The nanobody covered a surface of strands and loops on a DUF4375 domain-containing protein from Bacteroidota, a patch where aromatic side chains lay among charged ones. The structures and the effects of edits on binding were all computed, not measured.

Target: MKLKLTIFILTLIMSINTFAQIQQNDYNLFQAKEFSKDISLFKAKTFLIHNVLKTSESALQFEAIPLAAASSGEMTTLLYKCESQNKEGLVLGFYGEYWNDAGVIFQGYGFKNLSKDQAFEFLNKIESEIDKNNKFLKSNNDNNNIVFEYNDLKVVIWTTSGSYLMRIYWNGFDSTWEKTSYERSKRRFERKI

Starting nanobody: EVQLLESGGGEVQPGGSLRLSCAASGFLSKLDDLSWYRQAPGKQREWVSVIKSVVVIRYAESVKGRFTISRDNAKNTLYLQMSSLRAEDTAVYYCARYERRGGKLSLVSWGQGTLVTVKP

Predicted structure:
Amino acid sequence: MKLKLTIFILTLIMSINTFAQIQQNDYNLFQAKEFSKDISLFKAKTFLIHNVLKTSESALQFEAIPLAAASSGEMTTLLYKCESQNKEGLVLGFYGEYWNDAGVIFQGYGFKNLSKDQAFEFLNKIESEIDKNNKFLKSNNDNNNIVFEYNDLKVVIWTTSGSYLMRIYWNGFDSTWEKTSYERSKRRFERKI
Amino acid sequence: EVQLLESGGGEVQPGGSLRLSCAASGFLSKLDDLSWYRQAPGKQREWVSVIKSVVVIRYAESVKGRFTISRDNAKNTLYLQMSSLRAEDTAVYYCARYERRGGKLSLVSWGQGTLVTVKP
């Protein structure tokens, strides 16, 4: 009895470990790199230069001001201004691992540009929905959720351990944005834009 | 540690339907990604479907329009509704749970599997 149970348990443990090792090995192909603050800033500036600003042989002056990086490592915010092109706004950086359409997990990043007006609308809508739904969210931590959209951004908010937590979905990316990083981003955007 | 237990497998005729369940022994975080895989005899395991966190759903091309993944957070249960079953769907089906921490997905649990047999 005890020996047969021990062998059965060990066989189950070995089977589980083998399955986990196979999945972990595939998964480990995507754990090779870590994001840093410096890498995120360079990538965000590259996004601005290639996707938001119009460059030419003439020098172009612009400001790029990092506002916050989430402690999760999954979200960053950057303010930009280019007076000569009348362009200013907020860049959202999405980082992490995500599923592609073939079911492969890979590490990736992406950037969403919000114009000045869009940035205020988005940031203010988050605050407004948290305020409006605060009692509901806190009455049943982890179980009560709100969800809303702003253009192609989807925001899911709940509370855990006495604080709210957000998941932002965009273009196949999904990132956790903590209360403090969101609030810092909003305050600094308002002050510096 | 949260353990996963698949059920609902069995024998079915071509064109039939089955609903697989994956019951968790405890709380399933809304941050978790939940996936179905399958492994036919003599073949490598292949991905079937994933529900990412609470919103995003993806399917392998071979099952699109026939299979539906869902989750019931109150019951800590993942489902796979299979319809229009074909012989090539015969496999052991596994559910898997991925925890999300710091932008990284870690496979942390999977079940023992449930056998689905579609008779020729």

Numbering is sequential along each chain and follows no antibody scheme. At the start, the binder's CDR1 reached target Trp158, its CDR2 lay against target Tyr169, and its CDR3 ran alongside target Glu97. All three loops met target Trp99. Each design was made by editing the binder that ranked highest so far, the running best.

The first design was L31W+G103A+L107V. Binder Leu31 had rested against target Trp158 and Leu165, binder Gly103 had shared a backbone hydrogen bond with target Glu97, and binder Leu107 had made no lasting contact. It ranked far worse and could not be placed reliably on the target. Tryptophan may have been too bulky, though the edits were not tested separately.

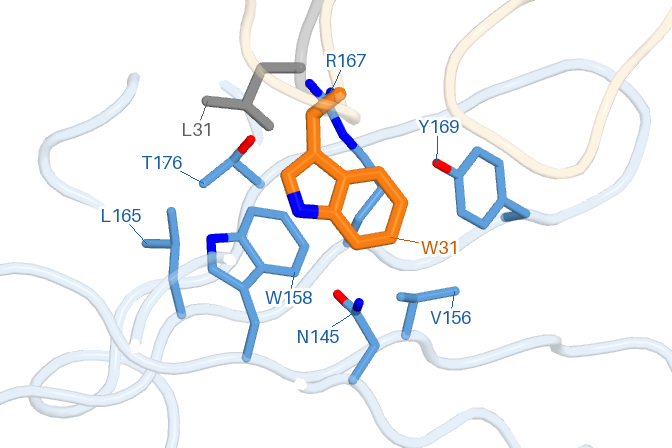
L31W laid onto the earlier pose near target Trp158 and Leu165, with the old side chain gray, the new one orange and target residues blue. Here and below, any dashes link polar atoms that lie close in one sampled model; a bond that most other predictions lack is treated as absent in the text.

In K30N+G102L+G103D, binder Lys30 had touched target Asn145 and hydrogen-bonded to the Asp142 backbone, while the glycines had grazed target Ser72 and bonded to Glu97, respectively. The modelled interaction got stronger, making this the running best. In a shifted pose, binder Asn30 hydrogen-bonded to target Asn145 and lay against Trp158. Binder Asp103 kept the backbone bond and added a salt bridge to target Lys33, while binder Leu102 only skimmed the surface. The new polar contacts may have helped.

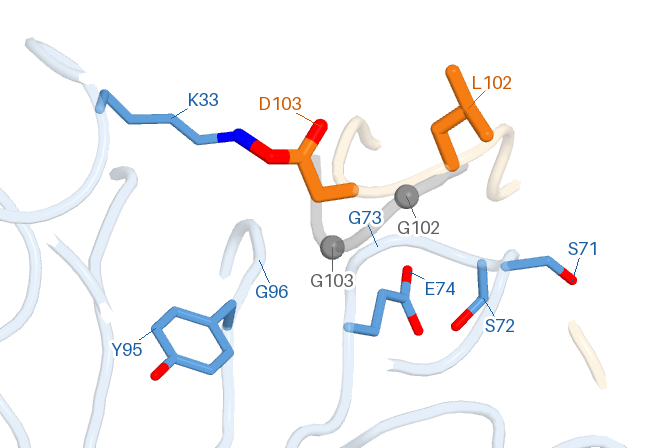
G103D and G102L near target Lys33, Ser72 and Glu74.

Next came F27Y+D33I+D103T. Binder Phe27 had leaned on target Asp142, binder Asp33 had hydrogen-bonded to target Trp99, and binder Asp103 had held target Lys33 and Glu97. The combination was computed to be strongly unfavorable. No dependable pose emerged, but isoleucine cannot accept a side-chain hydrogen bond and threonine cannot form a salt bridge, so either could have contributed.

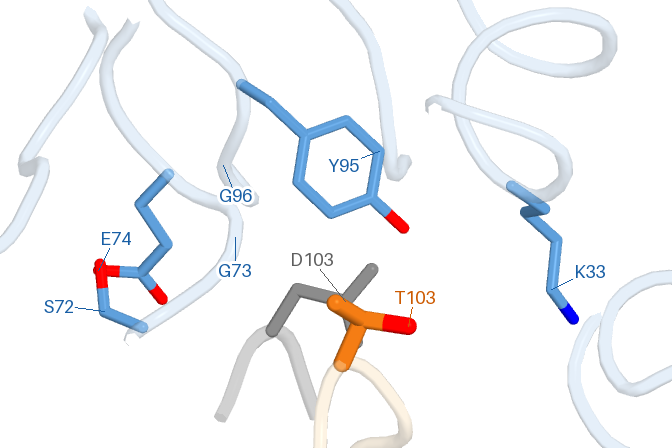
D103T near target Lys33, Ser72 and Glu74.

N30P+S35A+R58Y changed binder Asn30, the partner of target Asn145, and binder Ser35, which had brushed target Trp99. It also replaced binder Arg58, which had lain against target Trp99, bonded to its backbone and paired with target Asp101. This design ranked far worse, with its placement uncertain. Proline's rigidity and lack of a hydrogen-bond donor offered one possible cause, and tyrosine's broad ring another.

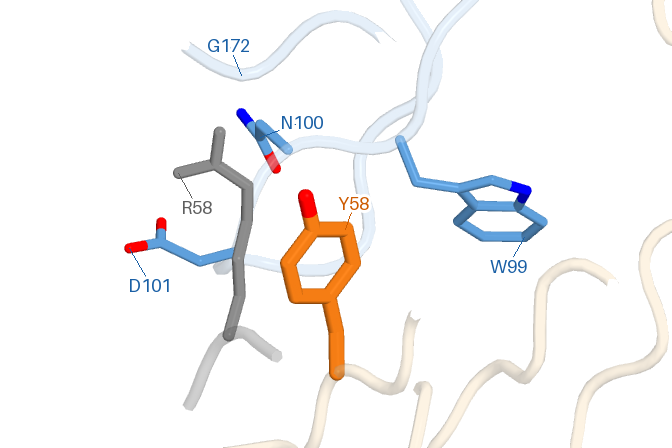
R58Y beside target Trp99 and Asp101.

Y98F+R100K made two conservative changes in CDR3. Binder Tyr98 had sat against target Trp99 and Ile105, and binder Arg100 had formed a salt bridge with target Asp174 while touching Arg167. The modelled interaction got much weaker. Without a trustworthy pose, the effect of losing the hydroxyl could not be separated from that of changing the charged group.

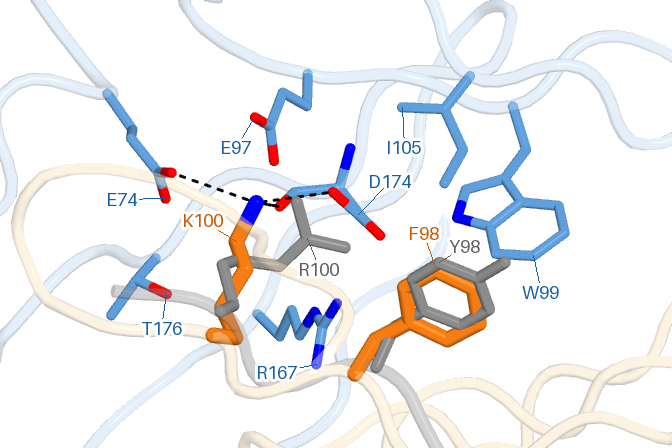
R100K and Y98F among target Trp99, Ile105, Arg167 and Asp174.

R58L alone replaced the binder arginine that had engaged target Trp99 and Asp101. It ranked better and was carried forward. Binder Leu58 gave up the salt bridge and hydrogen bond but stayed against target Trp99. Elsewhere, binder Asn30 gained a bond to the target Asp142 backbone, and binder Val55 met target Val156. A compact hydrophobic side chain probably suited the tryptophan ring, and a salt bridge can be worth little once the cost of shedding water is paid.

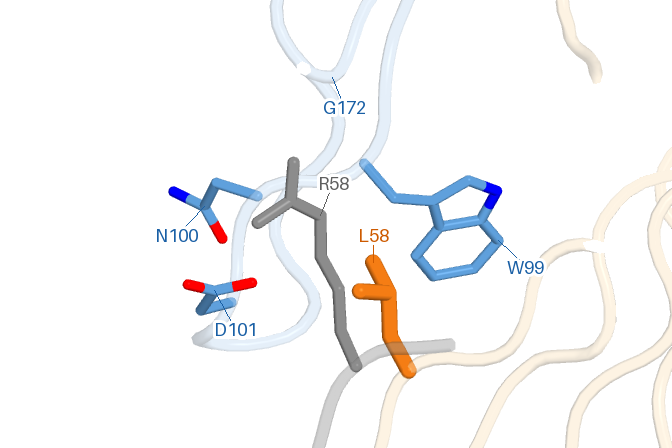
R58L beside target Trp99 and Asp101.

In D33W+K104Q, binder Asp33 had both touched and hydrogen-bonded to target Trp99, whereas binder Lys104 had only grazed target Glu97 and Gln107. The pair was computed to be highly unfavorable and gave no reliable pose. Putting a large ring in place of a small polar contact seemed the likelier cause.

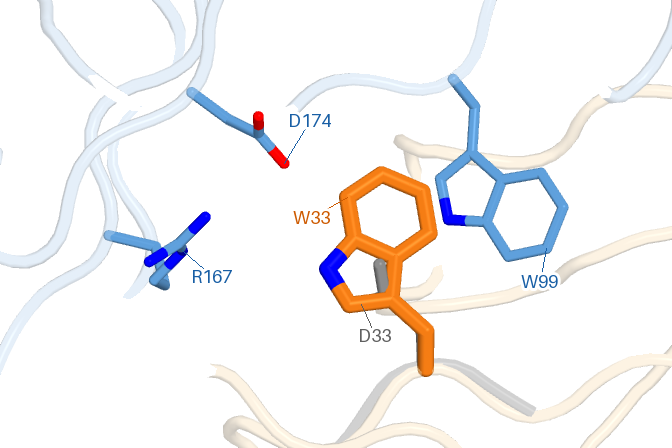
D33W laid onto the earlier pose near target Trp99, Arg167 and Asp174.

N30Q+Y98R+L102D lengthened binder Asn30, which had contacted target Asp142, Asn145 and Trp158. It also put charges at binder Tyr98, against target Trp99 and Ile105, and at the loosely engaged binder Leu102. The design ranked far worse, and its contacts could not be assigned. Arginine may have been a poor match for the tyrosine's hydrophobic neighbors.

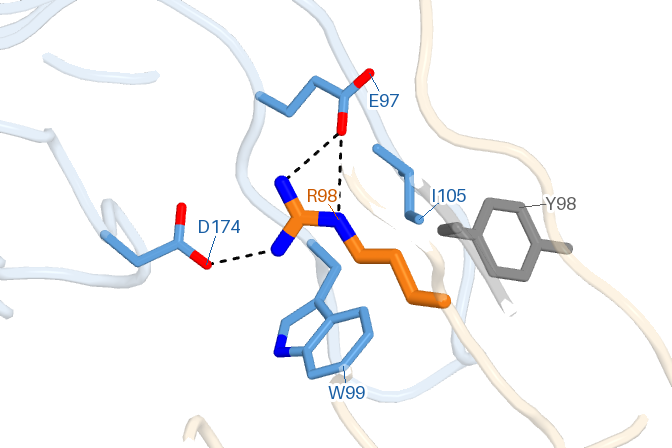
Y98R near target Trp99 and Ile105.

D103N removed the charge from binder Asp103, which by then bonded backbone to backbone with target Ser72 and Glu97. The ranking was essentially unchanged, so the running best kept aspartate. Binder Asn103 preserved those bonds, added one to the target Gly73 backbone and touched target Glu74 and Gly96. The charge was apparently dispensable, and the extra contacts brought no computed gain.

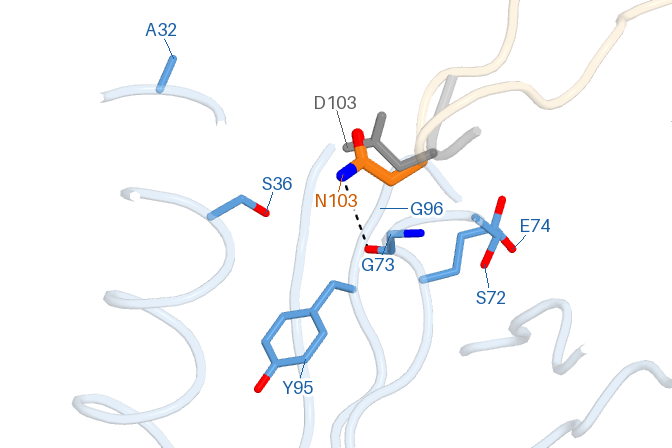
D103N near target Ser72, Gly73, Glu74 and Gly96.

R100Q neutralized binder Arg100, which had formed salt bridges with target Glu74 and Asp174 while lying against the like-charged Arg167. The modelled interaction became far weaker, leaving no credible pose. Since this edit stood alone, it suggested that a positive charge facing those acids outweighed any repulsion from target Arg167.

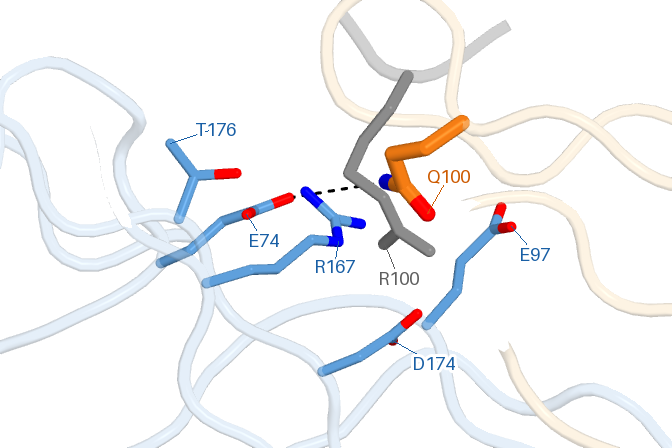
R100Q among target Glu74, Arg167 and Asp174.

V50F+Y98R changed binder Val50 and Tyr98, both of which had pressed against target Trp99. It ranked far worse and could not be positioned with confidence. Crowding by phenylalanine or the charge of arginine could have disrupted the packing around that tryptophan.

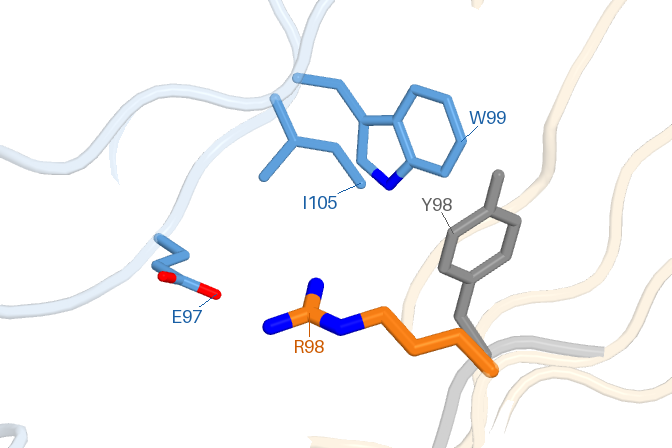
Y98R laid onto the earlier pose near target Glu97, Trp99 and Ile105.

S53G+K104R altered light contacts, those of binder Ser53 with target Arg167 and Tyr169 and of binder Lys104 with target Glu97 and Gln107. The pair was computed to be favorable and joined the running best. Binder Gly53 remained marginal, while binder Arg104 settled against target Glu97. Target Arg167 lost its packing with binder Arg100 but gained hydrogen bonds to the backbones of binder Asn30 and Leu31. The benefit may therefore have been partly indirect, through a better seating of CDR1.

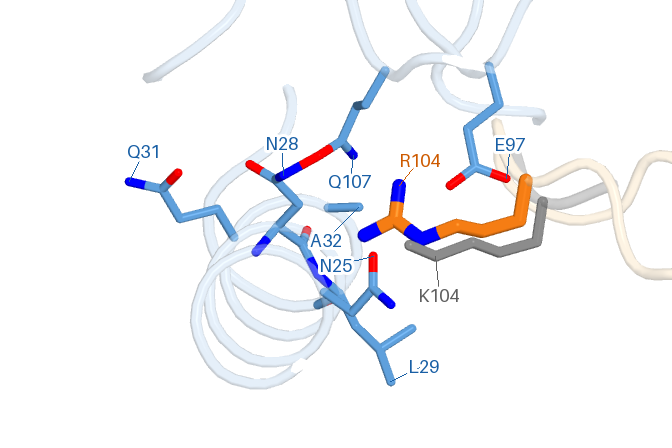
K104R near target Glu97 and Gln107.

In S35M+L58W+D103L, binder Ser35 and Leu58 had flanked target Trp99, and binder Asp103 had made backbone bonds to target Ser72 and Glu97. The modelled interaction weakened sharply, and no reliable pose was found. The larger side chains may have overfilled the space around target Trp99.

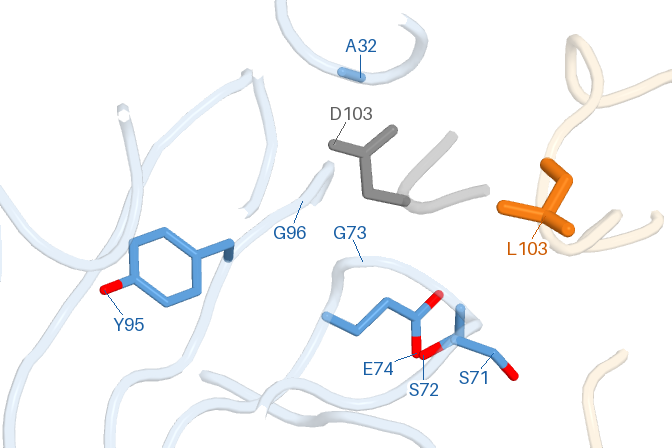
D103L laid onto the earlier pose near target Ser72, Gly73 and Glu74.

R100K+D103G followed. Binder Arg100 had paired with target Glu74 and Asp174 and bonded to the Glu97 backbone, while binder Asp103 had held target Ser72 and Glu97 through its main chain. This design ranked better and became the running best. Binder Lys100 lost the bridge to target Glu74, kept the one to Asp174 and bonded to the backbones of Glu97 and Asp174. Binder Gly103 bonded to target Glu74 and Glu97, and binder Leu105 gained contact with target Tyr98. Glycine may have let the loop settle while lysine preserved the charge. Lysine's acceptance here also cast suspicion on Y98F in the earlier Y98F+R100K, although the backgrounds differed.

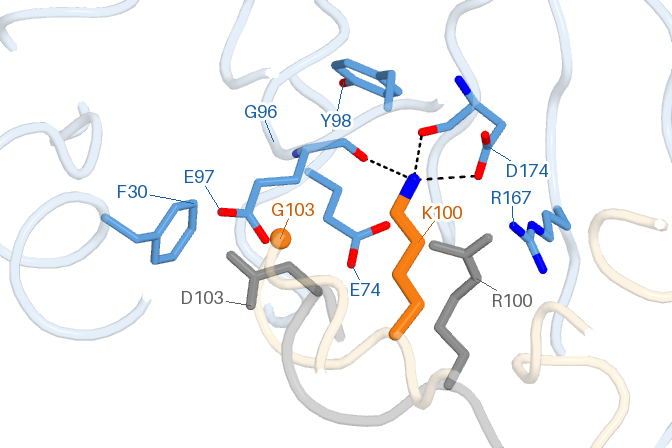
R100K and D103G near target Glu74, Glu97 and Asp174.

D33E+G103D lengthened binder Asp33, which had engaged target Trp99 and now also bridged to Arg167, and replaced binder Gly103, bonded to target Glu74 and Glu97. The result was computed to be strongly unfavorable. Binder Glu33 kept the hydrogen bond and salt bridge, but no longer packed against target Trp99 and came near the like-charged Asp174. Binder Asp103 lacked the bond to target Glu74, and binder Asn30, Lys100 and Leu105 also lost contacts. Since earlier running bests had carried Asp103, glutamate's extra reach was the likelier problem.

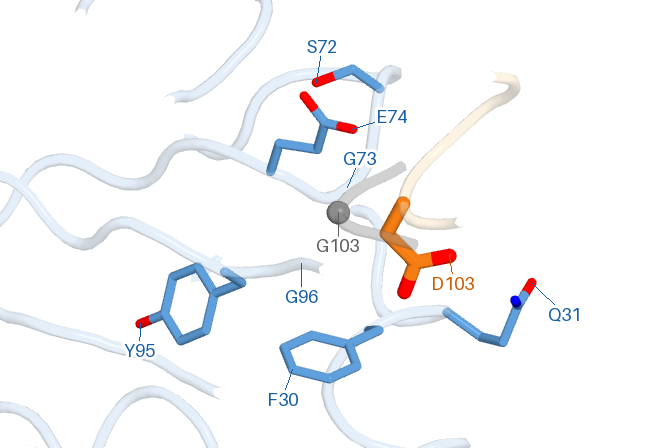
G103D near target Ser72, Gly73 and Glu74.

L31I+Y98S+L105I changed three packing residues. Binder Leu31 had touched target Trp158 and Thr176, binder Tyr98 had covered target Trp99 and Ile105, and binder Leu105 had spanned target Glu97, Tyr98, Trp99 and Ile105. The design ranked far worse. Binder Ile31 lost target Thr176, binder Ser98 scarcely reached target Trp99, and binder Ile105 and Asp33 stopped packing against that ring. Uncovering the tryptophan plausibly explained much of the drop.

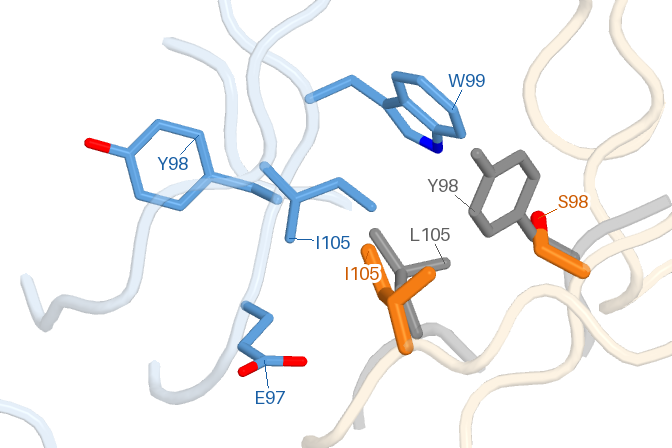
L105I and Y98S beside target Glu97, Tyr98, Trp99 and Ile105.

L31M+Y59R changed binder Leu31, against target Trp158 and Thr176, and binder Tyr59, which had just reached target Asp101. The modelled interaction stayed about the same, and neither edit was kept. Binder Met31 reproduced leucine's contacts, including the backbone bond to target Arg167, while binder Arg59 remained peripheral. A flexible hydrophobic chain of similar size apparently served as well as leucine.

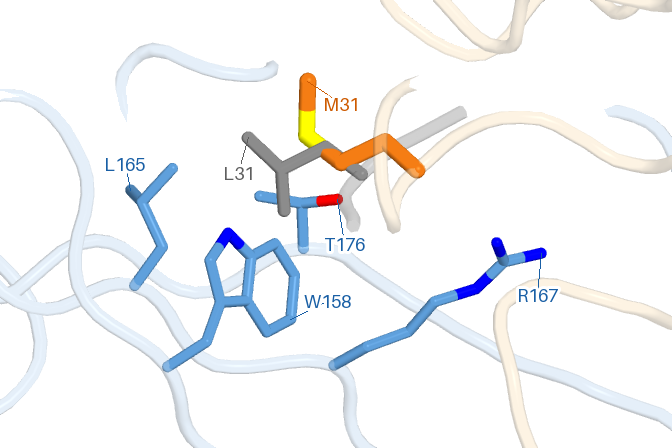
L31M near target Trp158, Arg167 and Thr176.

In N30I+K52M, binder Asn30 had hydrogen-bonded to target Asp142, Asn145 and Arg167. Binder Lys52 had lain along target Trp99, bonded to Tyr169 and Gly172, and formed a salt bridge with Asp174. These edits were computed to be highly unfavorable. The pose moved, leaving binder Ile30 merely touching target Asn145 and binder Met52 resting on target Trp99, Tyr169 and Gly172. Binder Asp33 also lost its bridge to target Arg167. Hydrophobic contact seemingly could not replace this polar network.

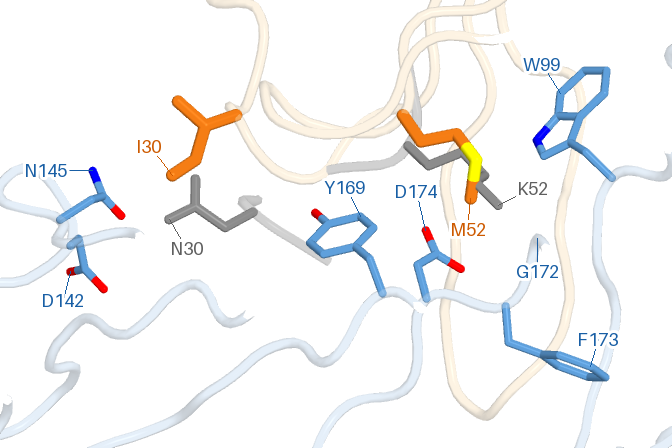
K52M and N30I among target Trp99, Asp142, Asn145, Tyr169 and Asp174.

The overall best design carried K30N+S53G+R58L+R100K+G102L+K104R, with binder position 103 back at glycine. It ranked far better than the start, and its interface was predicted with confidence.

Final nanobody: EVQLLESGGGEVQPGGSLRLSCAASGFLSNLDDLSWYRQAPGKQREWVSVIKGVVVILYAESVKGRFTISRDNAKNTLYLQMSSLRAEDTAVYYCARYEKRLGRLSLVSWGQGTLVTVKP

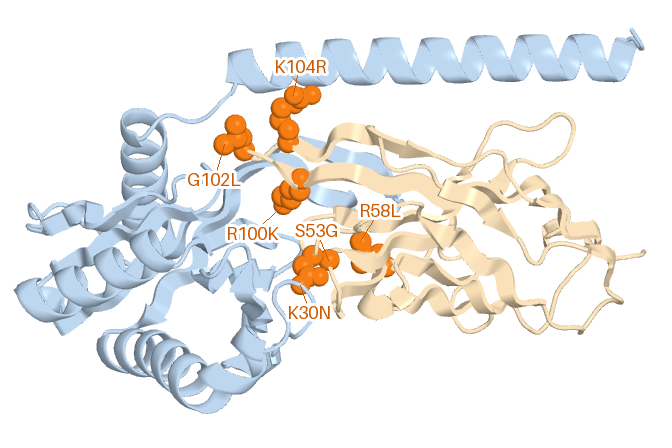
The whole final complex, with the target pale blue, the binder pale orange and side chains that differ from the start as orange spheres.

The predictions favored a binder that enclosed target Trp99 without crowding it, using binder Asp33, Val50, Lys52, Leu58, Tyr98 and Leu105. Leucine in place of arginine at binder position 58 was the only gain traced to a single edit. Around this core, they favored a positive charge at binder position 100, and probably at 52, facing target Asp174. In the binder's CDR1, they favored asparagine at 30 for hydrogen bonds, leucine or methionine at 31 against target Trp158, and a short acid at 33 beside target Arg167. Binder position 103 held target Glu97 through its backbone and accommodated glycine, aspartate or asparagine, depending on context.

The clearest thing to avoid was losing the charge at binder position 100. Designs also ranked far worse when they added bulk around target Trp99, replaced binder Asp33 or Tyr98, or made binder positions 30 and 52 hydrophobic, though those warnings all came from combined edits.